Q: The target is a DUF4287 domain-containing protein from Bacteroidota: MSFQAYLDNIKTKTGNSADQFKKLAEKKGFVKKNDLTEGTKAGDIIKWLKEGYDLGHGHAMVLVAYFKGKRE

The starting antibody Fv, numbered sequentially along each chain, is: VH: QVQLVQSGAEVKKPGASVKVSCKASGYTFTKFQIHWVRQAPGQGLEWMGWILPESGNTNYAQKVQGRVTMTADTSTSTAYMDLRSLRSDDTAVYYCARLNGKTGLDVWGQGTTVTVSS VL: DIVMTQTPLSLSVTPGQPASISCKSSQSLLDIDGINNLYWYLQKPGQPPQLLIYEASNRFSGVPDRFSGSGSGTDFTLKISRVEAEDVGIYYCMQGIQLPFTFGQGTKVEIK

A model of the two together, with the target as the first chain:
Amino acid sequence: MSFQAYLDNIKTKTGNSADQFKKLAEKKGFVKKNDLTEGTKAGDIIKWLKEGYDLGHGHAMVLVAYFKGKRE
Amino acid sequence: QVQLVQSGAEVKKPGASVKVSCKASGYTFTKFQIHWVRQAPGQGLEWMGWILPESGNTNYAQKVQGRVTMTADTSTSTAYMDLRSLRSDDTAVYYCARLNGKTGLDVWGQGTTVTVSS
Amino acid sequence: DIVMTQTPLSLSVTPGQPASISCKSSQSLLDIDGINNLYWYLQKPGQPPQLLIYEASNRFSGVPDRFSGSGSGTDFTLKISRVEAEDVGIYYCMQGIQLPFTFGQGTKVEIK
């Protein structure tokens, strides 16, 4: 699967695009621009995504990469 | 008791529109996608699209793109499927179903029969 | 679109005997978390579909343990260890890995 295919699968599972998740992460203070905010660990985001959206570790890591600027 | 209750049967002429309702109870309506699936007489199941009530985000099957609108009213916990420009091959039972991220389409409405005939 | 192919399309079973239904997908249903996005439904006469098995092998709440699912990737099987009269209906597999969600053609299970 390509990176875009993983993002599409996340949208299928949750109803939210990667950009919508990024905006939610910005509101929670996890992300600013294309990086995690100071003191934010990937594990904090993974826990938030699992508890809030039932996303497993692999899907959550795809979103963390997206938040850090990965697009391909 | 998680439950989806749909509106009653409809008989329509070609060219008309139909709006089917799907009222949810027993769970947090905004948190889960509502999918629409139809079944023509004697046929299998055909996916039509979904809505996430929280955001209003939708996705429609290519076959009905441009003729269907899916909406949700969060104040009444009710999803709607509006199908326009009806044709005889739209005759089917229309189901709503809740998508759970783990268990899939795990709760289904009772179905709404839509008959399109001249 | 992912094509879902069920075999057989019809199955006539003596009560108490086992039944087995195959479902094959045109693409892998394994996601990045290693989960098979394959679901089994039973549609009893005059009723909506009801979920039996999720994620290829997990029984949904209230489903008797005579139902079991197995397989991975593209090849999946639903087994009924002892068919009962209440098991009559049409069985569908569905893939949920990508849109549009697609269903197999259905397998009609009857009692002879």

A: All structures and binding effects here are predictions from modelled interfaces, not measurements.

Q: Changing heavy-chain glutamine 33 to tyrosine would impair recognition of the target. True?

A: True, predicted recognition suffers badly. Gln33 hydrogen-bonds to the backbone of target Thr12 and rests against Gly15. With tyrosine, no reliable binding arrangement emerges, perhaps because the ring is too bulky so near the target's backbone.

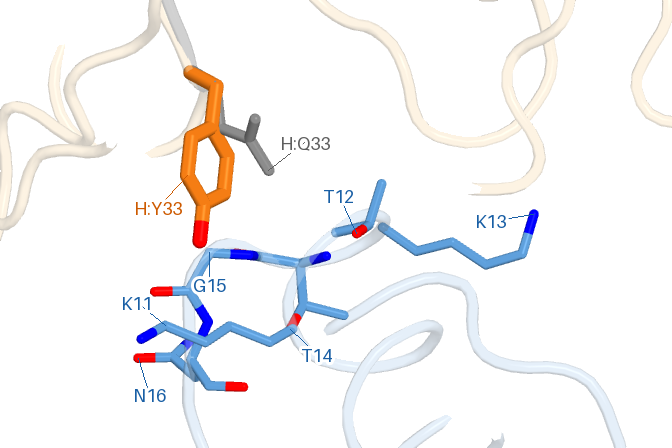
Heavy-chain glutamine 33 (gray) to tyrosine (orange), overlaid on the earlier pose near target Thr12 and Gly15 (blue). Only one of the repeated predictions is pictured each time, with dashes for its possible hydrogen bonds; the description keeps to bonds found in a majority of the models.

Q: Would light-chain glycine 96 to tyrosine make binding worse or better?

A: Far worse, in the prediction. Gly96 only grazes target Thr12, and the tyrosine candidate cannot be placed with confidence. There may be no room for a large side chain here.

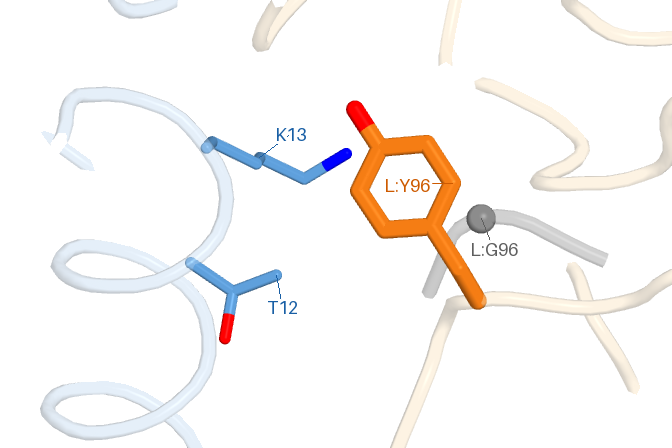
Light-chain glycine 96 to tyrosine, with target Thr12 and Lys13.

Q: With light-chain isoleucine 32 to threonine, would the complex be more or less stable?

A: Much less stable, as modelled. Ile32 nestles against target Tyr6, Gly58 and His59. Threonine leaves the binding geometry uncertain; being smaller and polar, it probably covers this patch poorly.

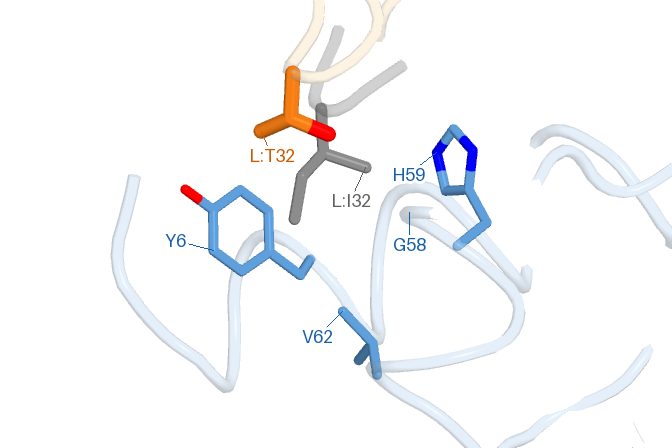
Light-chain isoleucine 32 to threonine, overlaid on the earlier pose near target Tyr6, Gly58 and His59.

Q: Is binding preserved with heavy-chain lysine 31 to leucine?

A: No, predicted binding is greatly reduced. Lys31 has no consistent contact with the target, and the leucine candidate yields no dependable complex, so the contacts don't explain the loss.

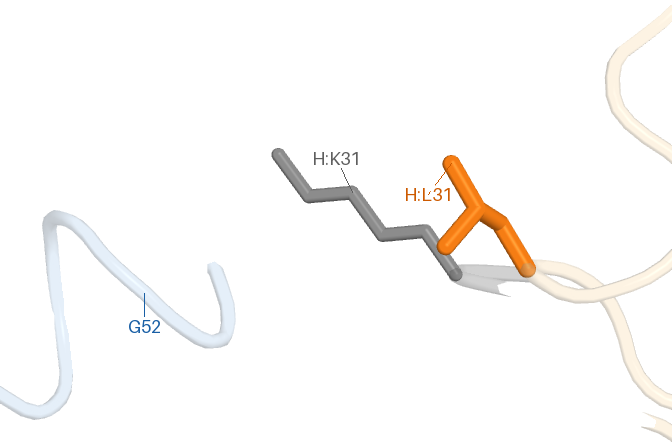
Heavy-chain lysine 31 to leucine, with target Gly52.

Q: What happens to affinity with heavy-chain glycine 101 to arginine?

A: Predicted affinity rises sharply. Gly101, in CDR-H3, makes no lasting contact, whereas arginine lies against target Tyr53 and hydrogen-bonds to its backbone. The long side chain seems to reach surface that glycine cannot. This candidate becomes the best design so far.

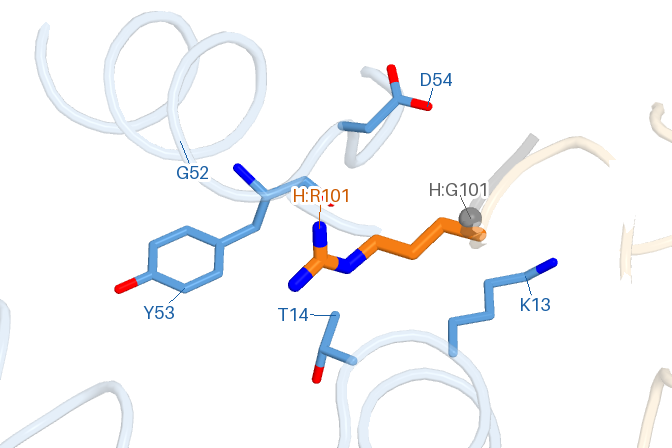
Heavy-chain glycine 101 to arginine, with target Gly52, Tyr53 and Asp54.

Q: Does that design hold onto the target as well after light-chain aspartate 33 to leucine?

A: No, its computed hold is far weaker. Asp33 hydrogen-bonds to the backbone of target Gly56, Gly58 and His59, and to the His59 side chain. A helix begins there, and exposed backbone NH groups generally welcome a carboxylate. Leucine cannot accept such bonds, and no trustworthy pose results.

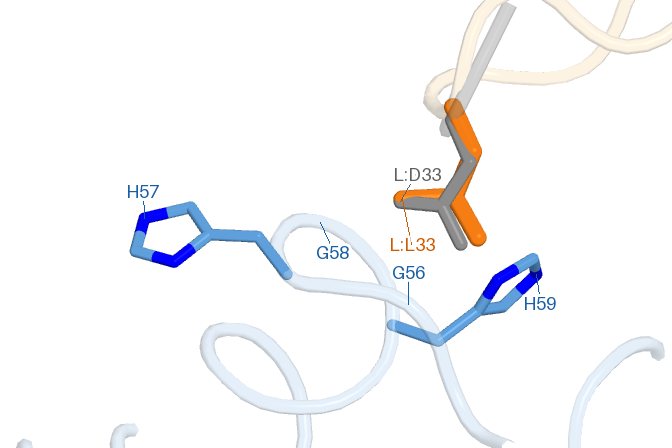
Light-chain aspartate 33 to leucine, overlaid on the earlier pose near target Gly56, Gly58 and His59.

Q: Heavy-chain asparagine 57 to leucine would impair recognition. True?

A: True, the predicted impairment is large. Asn57, in CDR-H2, hydrogen-bonds to target Gln20 and the backbone of Gly15. The leucine candidate has no well-defined placement, plausibly because its side chain can form neither bond.

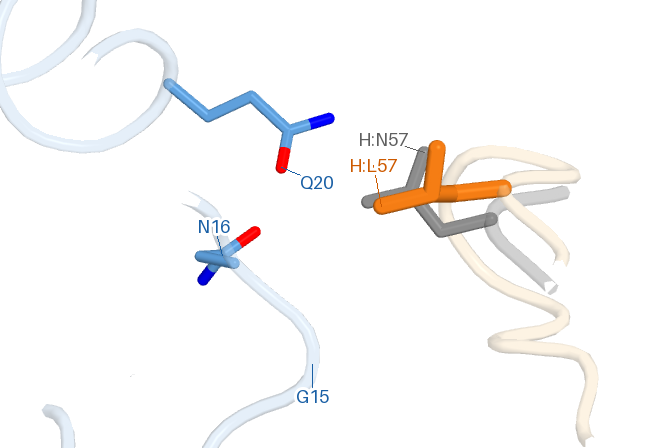
Heavy-chain asparagine 57 to leucine, with target Gly15 and Gln20.

Q: Would heavy-chain asparagine 57 to glutamate be worse or better for binding?

A: Much worse, as computed. Glutamate keeps a hydrogen bond to target Gln20 and adds a salt bridge with Lys11, but loses the bond to the Gly15 backbone. Alongside leucine's result, this suggests that the short amide's backbone bond matters more than a new charge pair.

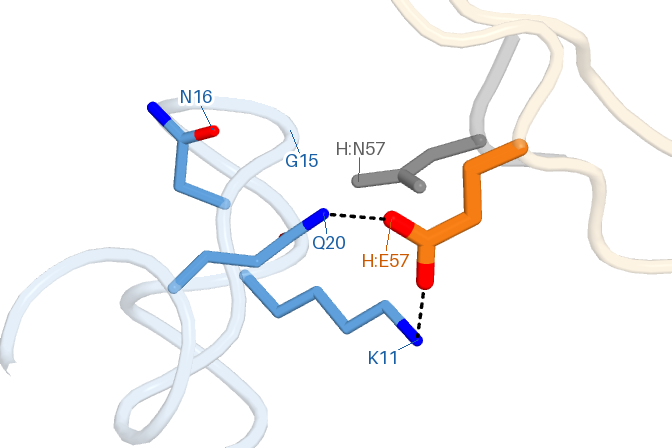
Heavy-chain asparagine 57 to glutamate, with target Lys11, Gly15 and Gln20.

Q: If light-chain isoleucine 32 to leucine goes in, is the complex more or less stable?

A: It is predicted to be far less stable. Leucine still meets target Tyr6 and Gly58 but loses His59, while light-chain Asp33 gains a bond to the backbone of target His57. Since threonine also fares badly, isoleucine's exact shape appears to matter along with its hydrophobicity.

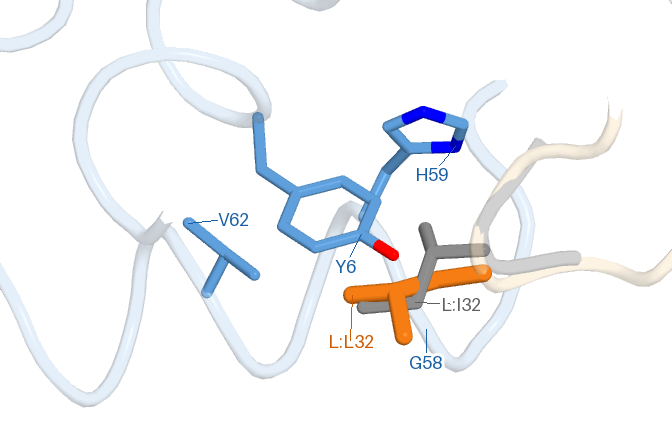
Light-chain isoleucine 32 to leucine, with target Tyr6, Gly58 and His59.

Q: Does heavy-chain leucine 52 to tryptophan preserve binding?

A: No, modelled binding drops steeply. Leu52 touches target Gly15, and tryptophan adds Thr14. Heavy-chain Arg101 also gains contact with target Lys13, and light-chain Asp33 with the target's His57 backbone. However, heavy-chain Trp50 loses target Gly15, and heavy-chain Asn57 loses its hydrogen bonds. The larger ring probably displaces these neighbours.

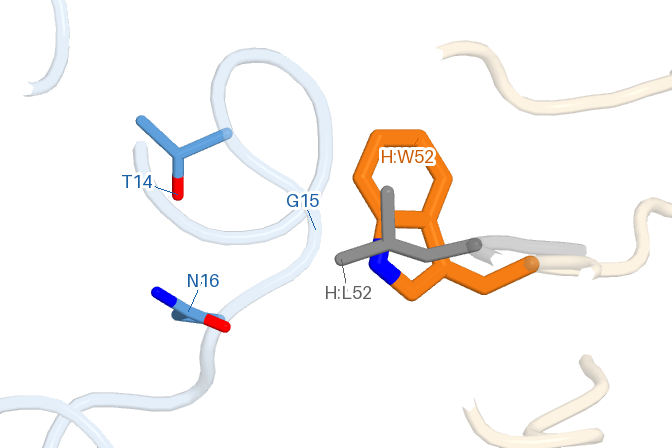
Heavy-chain leucine 52 to tryptophan, with target Thr14 and Gly15.

Q: How does affinity respond to heavy-chain glutamine 33 to asparagine?

A: Expected affinity falls. Glutamine's hydrogen bond to the target's Thr12 backbone disappears, and asparagine only brushes Thr12, Thr14 and Gly15. The same amide on a shorter stalk apparently falls short.

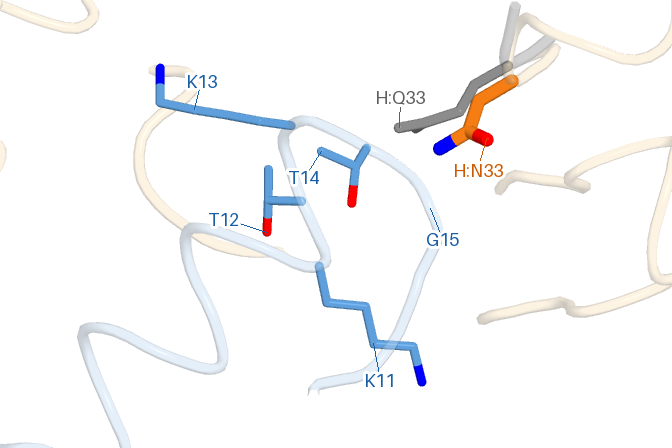
Heavy-chain glutamine 33 to asparagine, with target Thr12, Thr14 and Gly15.

Q: With light-chain glutamine 98 to lysine, does the binder hold on as well as before?

A: Yes, and it is predicted to hold better. Neither residue at this CDR-L3 position consistently touches the target, so the contacts leave the gain unexplained. Lys98 joins heavy-chain Arg101 in the best design so far.

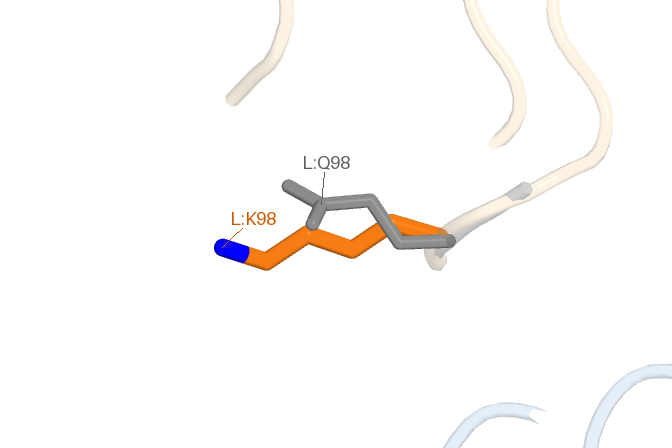
Light-chain glutamine 98 to lysine, with no target residue close enough to show.

Q: Light-chain leucine 99 to valine would impair recognition. True?

A: Not true; predicted recognition improves. Leu99 presses against target Thr12, while the smaller valine hardly reaches it. That might relieve crowding, though reduced contact alone doesn't establish why. Val99 is carried forward too.

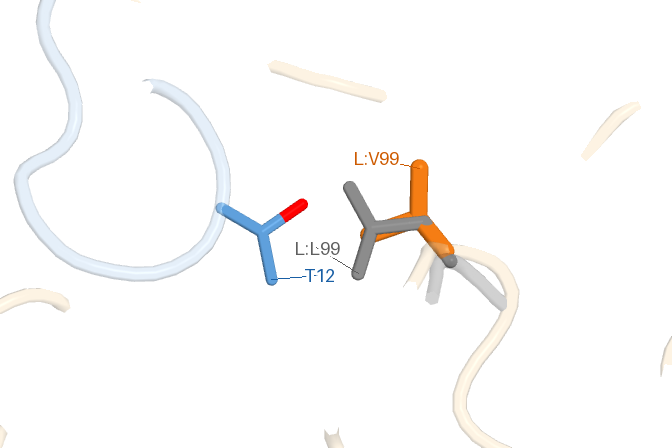
Light-chain leucine 99 to valine, with target Thr12.

Q: Would heavy-chain arginine 101 to tyrosine make binding worse or better?

A: Worse, according to the prediction. In the best design so far, Arg101 lies against target Tyr53 and Asp54, forming a salt bridge with the latter. Tyrosine instead touches target Lys13, Asp54 and Leu55 and hydrogen-bonds to the Gly56 backbone. These contacts apparently don't repay the lost charge pair and Tyr53 packing.

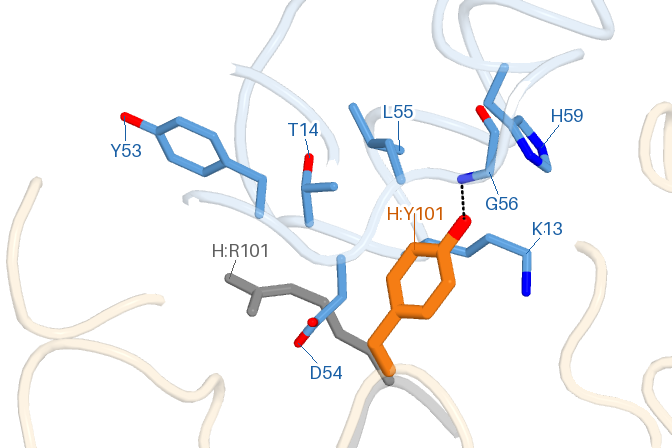
Heavy-chain arginine 101 to tyrosine, with target Lys13, Tyr53, Asp54, Leu55 and Gly56.

Q: Would light-chain aspartate 33 to glutamate leave the complex more or less stable?

A: Less stable, as modelled. Glutamate retains the hydrogen bonds to target Gly56 and His59, but merely touches Gly58 instead of bonding to its backbone. The charge is unchanged, so the extra length probably fits the start of the helix less well.

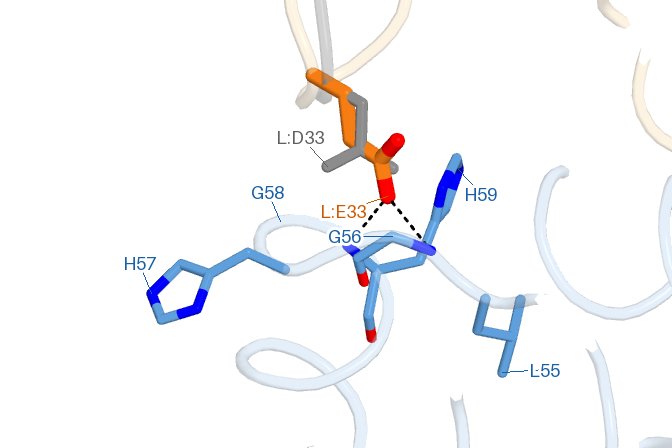
Light-chain aspartate 33 to glutamate, with target Gly56, Gly58 and His59.

Q: Is binding preserved with heavy-chain tryptophan 50 to glutamine?

A: No, computed binding is reduced. Trp50 leans on target Lys11 and Gly15, while glutamine makes no persistent contact. Heavy-chain Gln33 gains a hydrogen bond to the target's Lys13 backbone, but that seems too little to replace the broad ring.

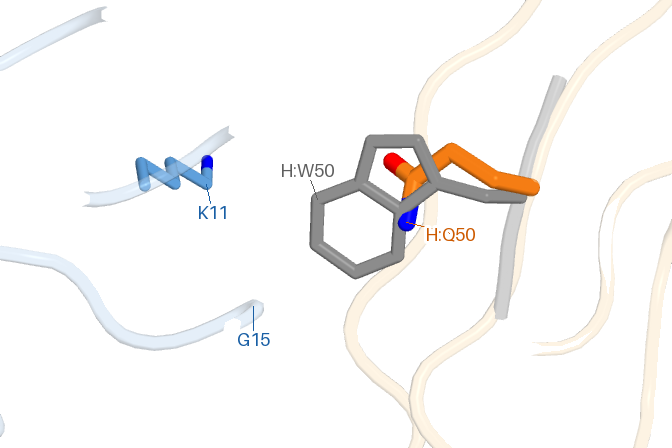
Heavy-chain tryptophan 50 to glutamine, with target Lys11 and Gly15.

Q: Which candidate is best overall?

A: The one combining heavy-chain glycine 101 to arginine, light-chain glutamine 98 to lysine and light-chain leucine 99 to valine. It is predicted to bind far better than the start, with a confidently modelled interface: VH: QVQLVQSGAEVKKPGASVKVSCKASGYTFTKFQIHWVRQAPGQGLEWMGWILPESGNTNYAQKVQGRVTMTADTSTSTAYMDLRSLRSDDTAVYYCARLNRKTGLDVWGQGTTVTVSS VL: DIVMTQTPLSLSVTPGQPASISCKSSQSLLDIDGINNLYWYLQKPGQPPQLLIYEASNRFSGVPDRFSGSGSGTDFTLKISRVEAEDVGIYYCMQGIKVPFTFGQGTKVEIK

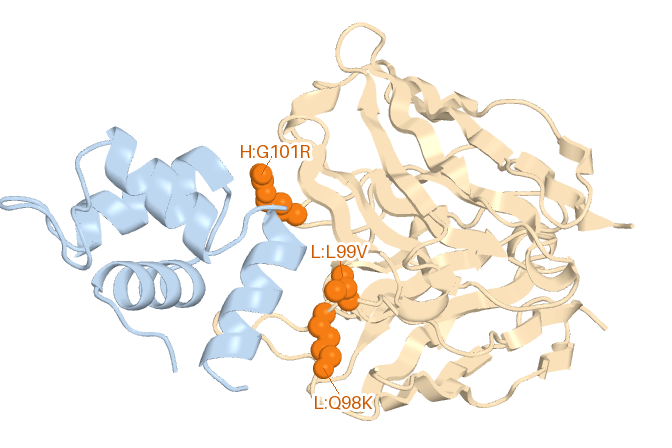
The final complex, with the target pale blue, the binder pale orange and the substituted side chains as orange spheres.

Q: What does this target want from a binder?

A: The predictions favor polar side chains sized to meet its backbone: light-chain Asp33 at target Gly56, Gly58 and His59, heavy-chain Gln33 at target Thr12, and heavy-chain Asn57 at target Gly15. They also favor heavy-chain Arg101, long and positive, beside target Tyr53 and Asp54. Light-chain Asp31 and Asn37 engage target Lys13, though no substitution tests them.

For packing, they favor light-chain Ile32 against target Tyr6, Gly58 and His59, and heavy-chain Trp50 and Leu52 around target Gly15. Near target Thr12, light-chain Gly96 and Val99 do better than the larger alternatives tried. Lysine is preferred at heavy-chain 31 and light-chain 98, for reasons the contacts don't reveal.

They argue against making the backbone-binding residues hydrophobic, altering their length, or adding bulk that gains contacts at the expense of neighbouring hydrogen bonds.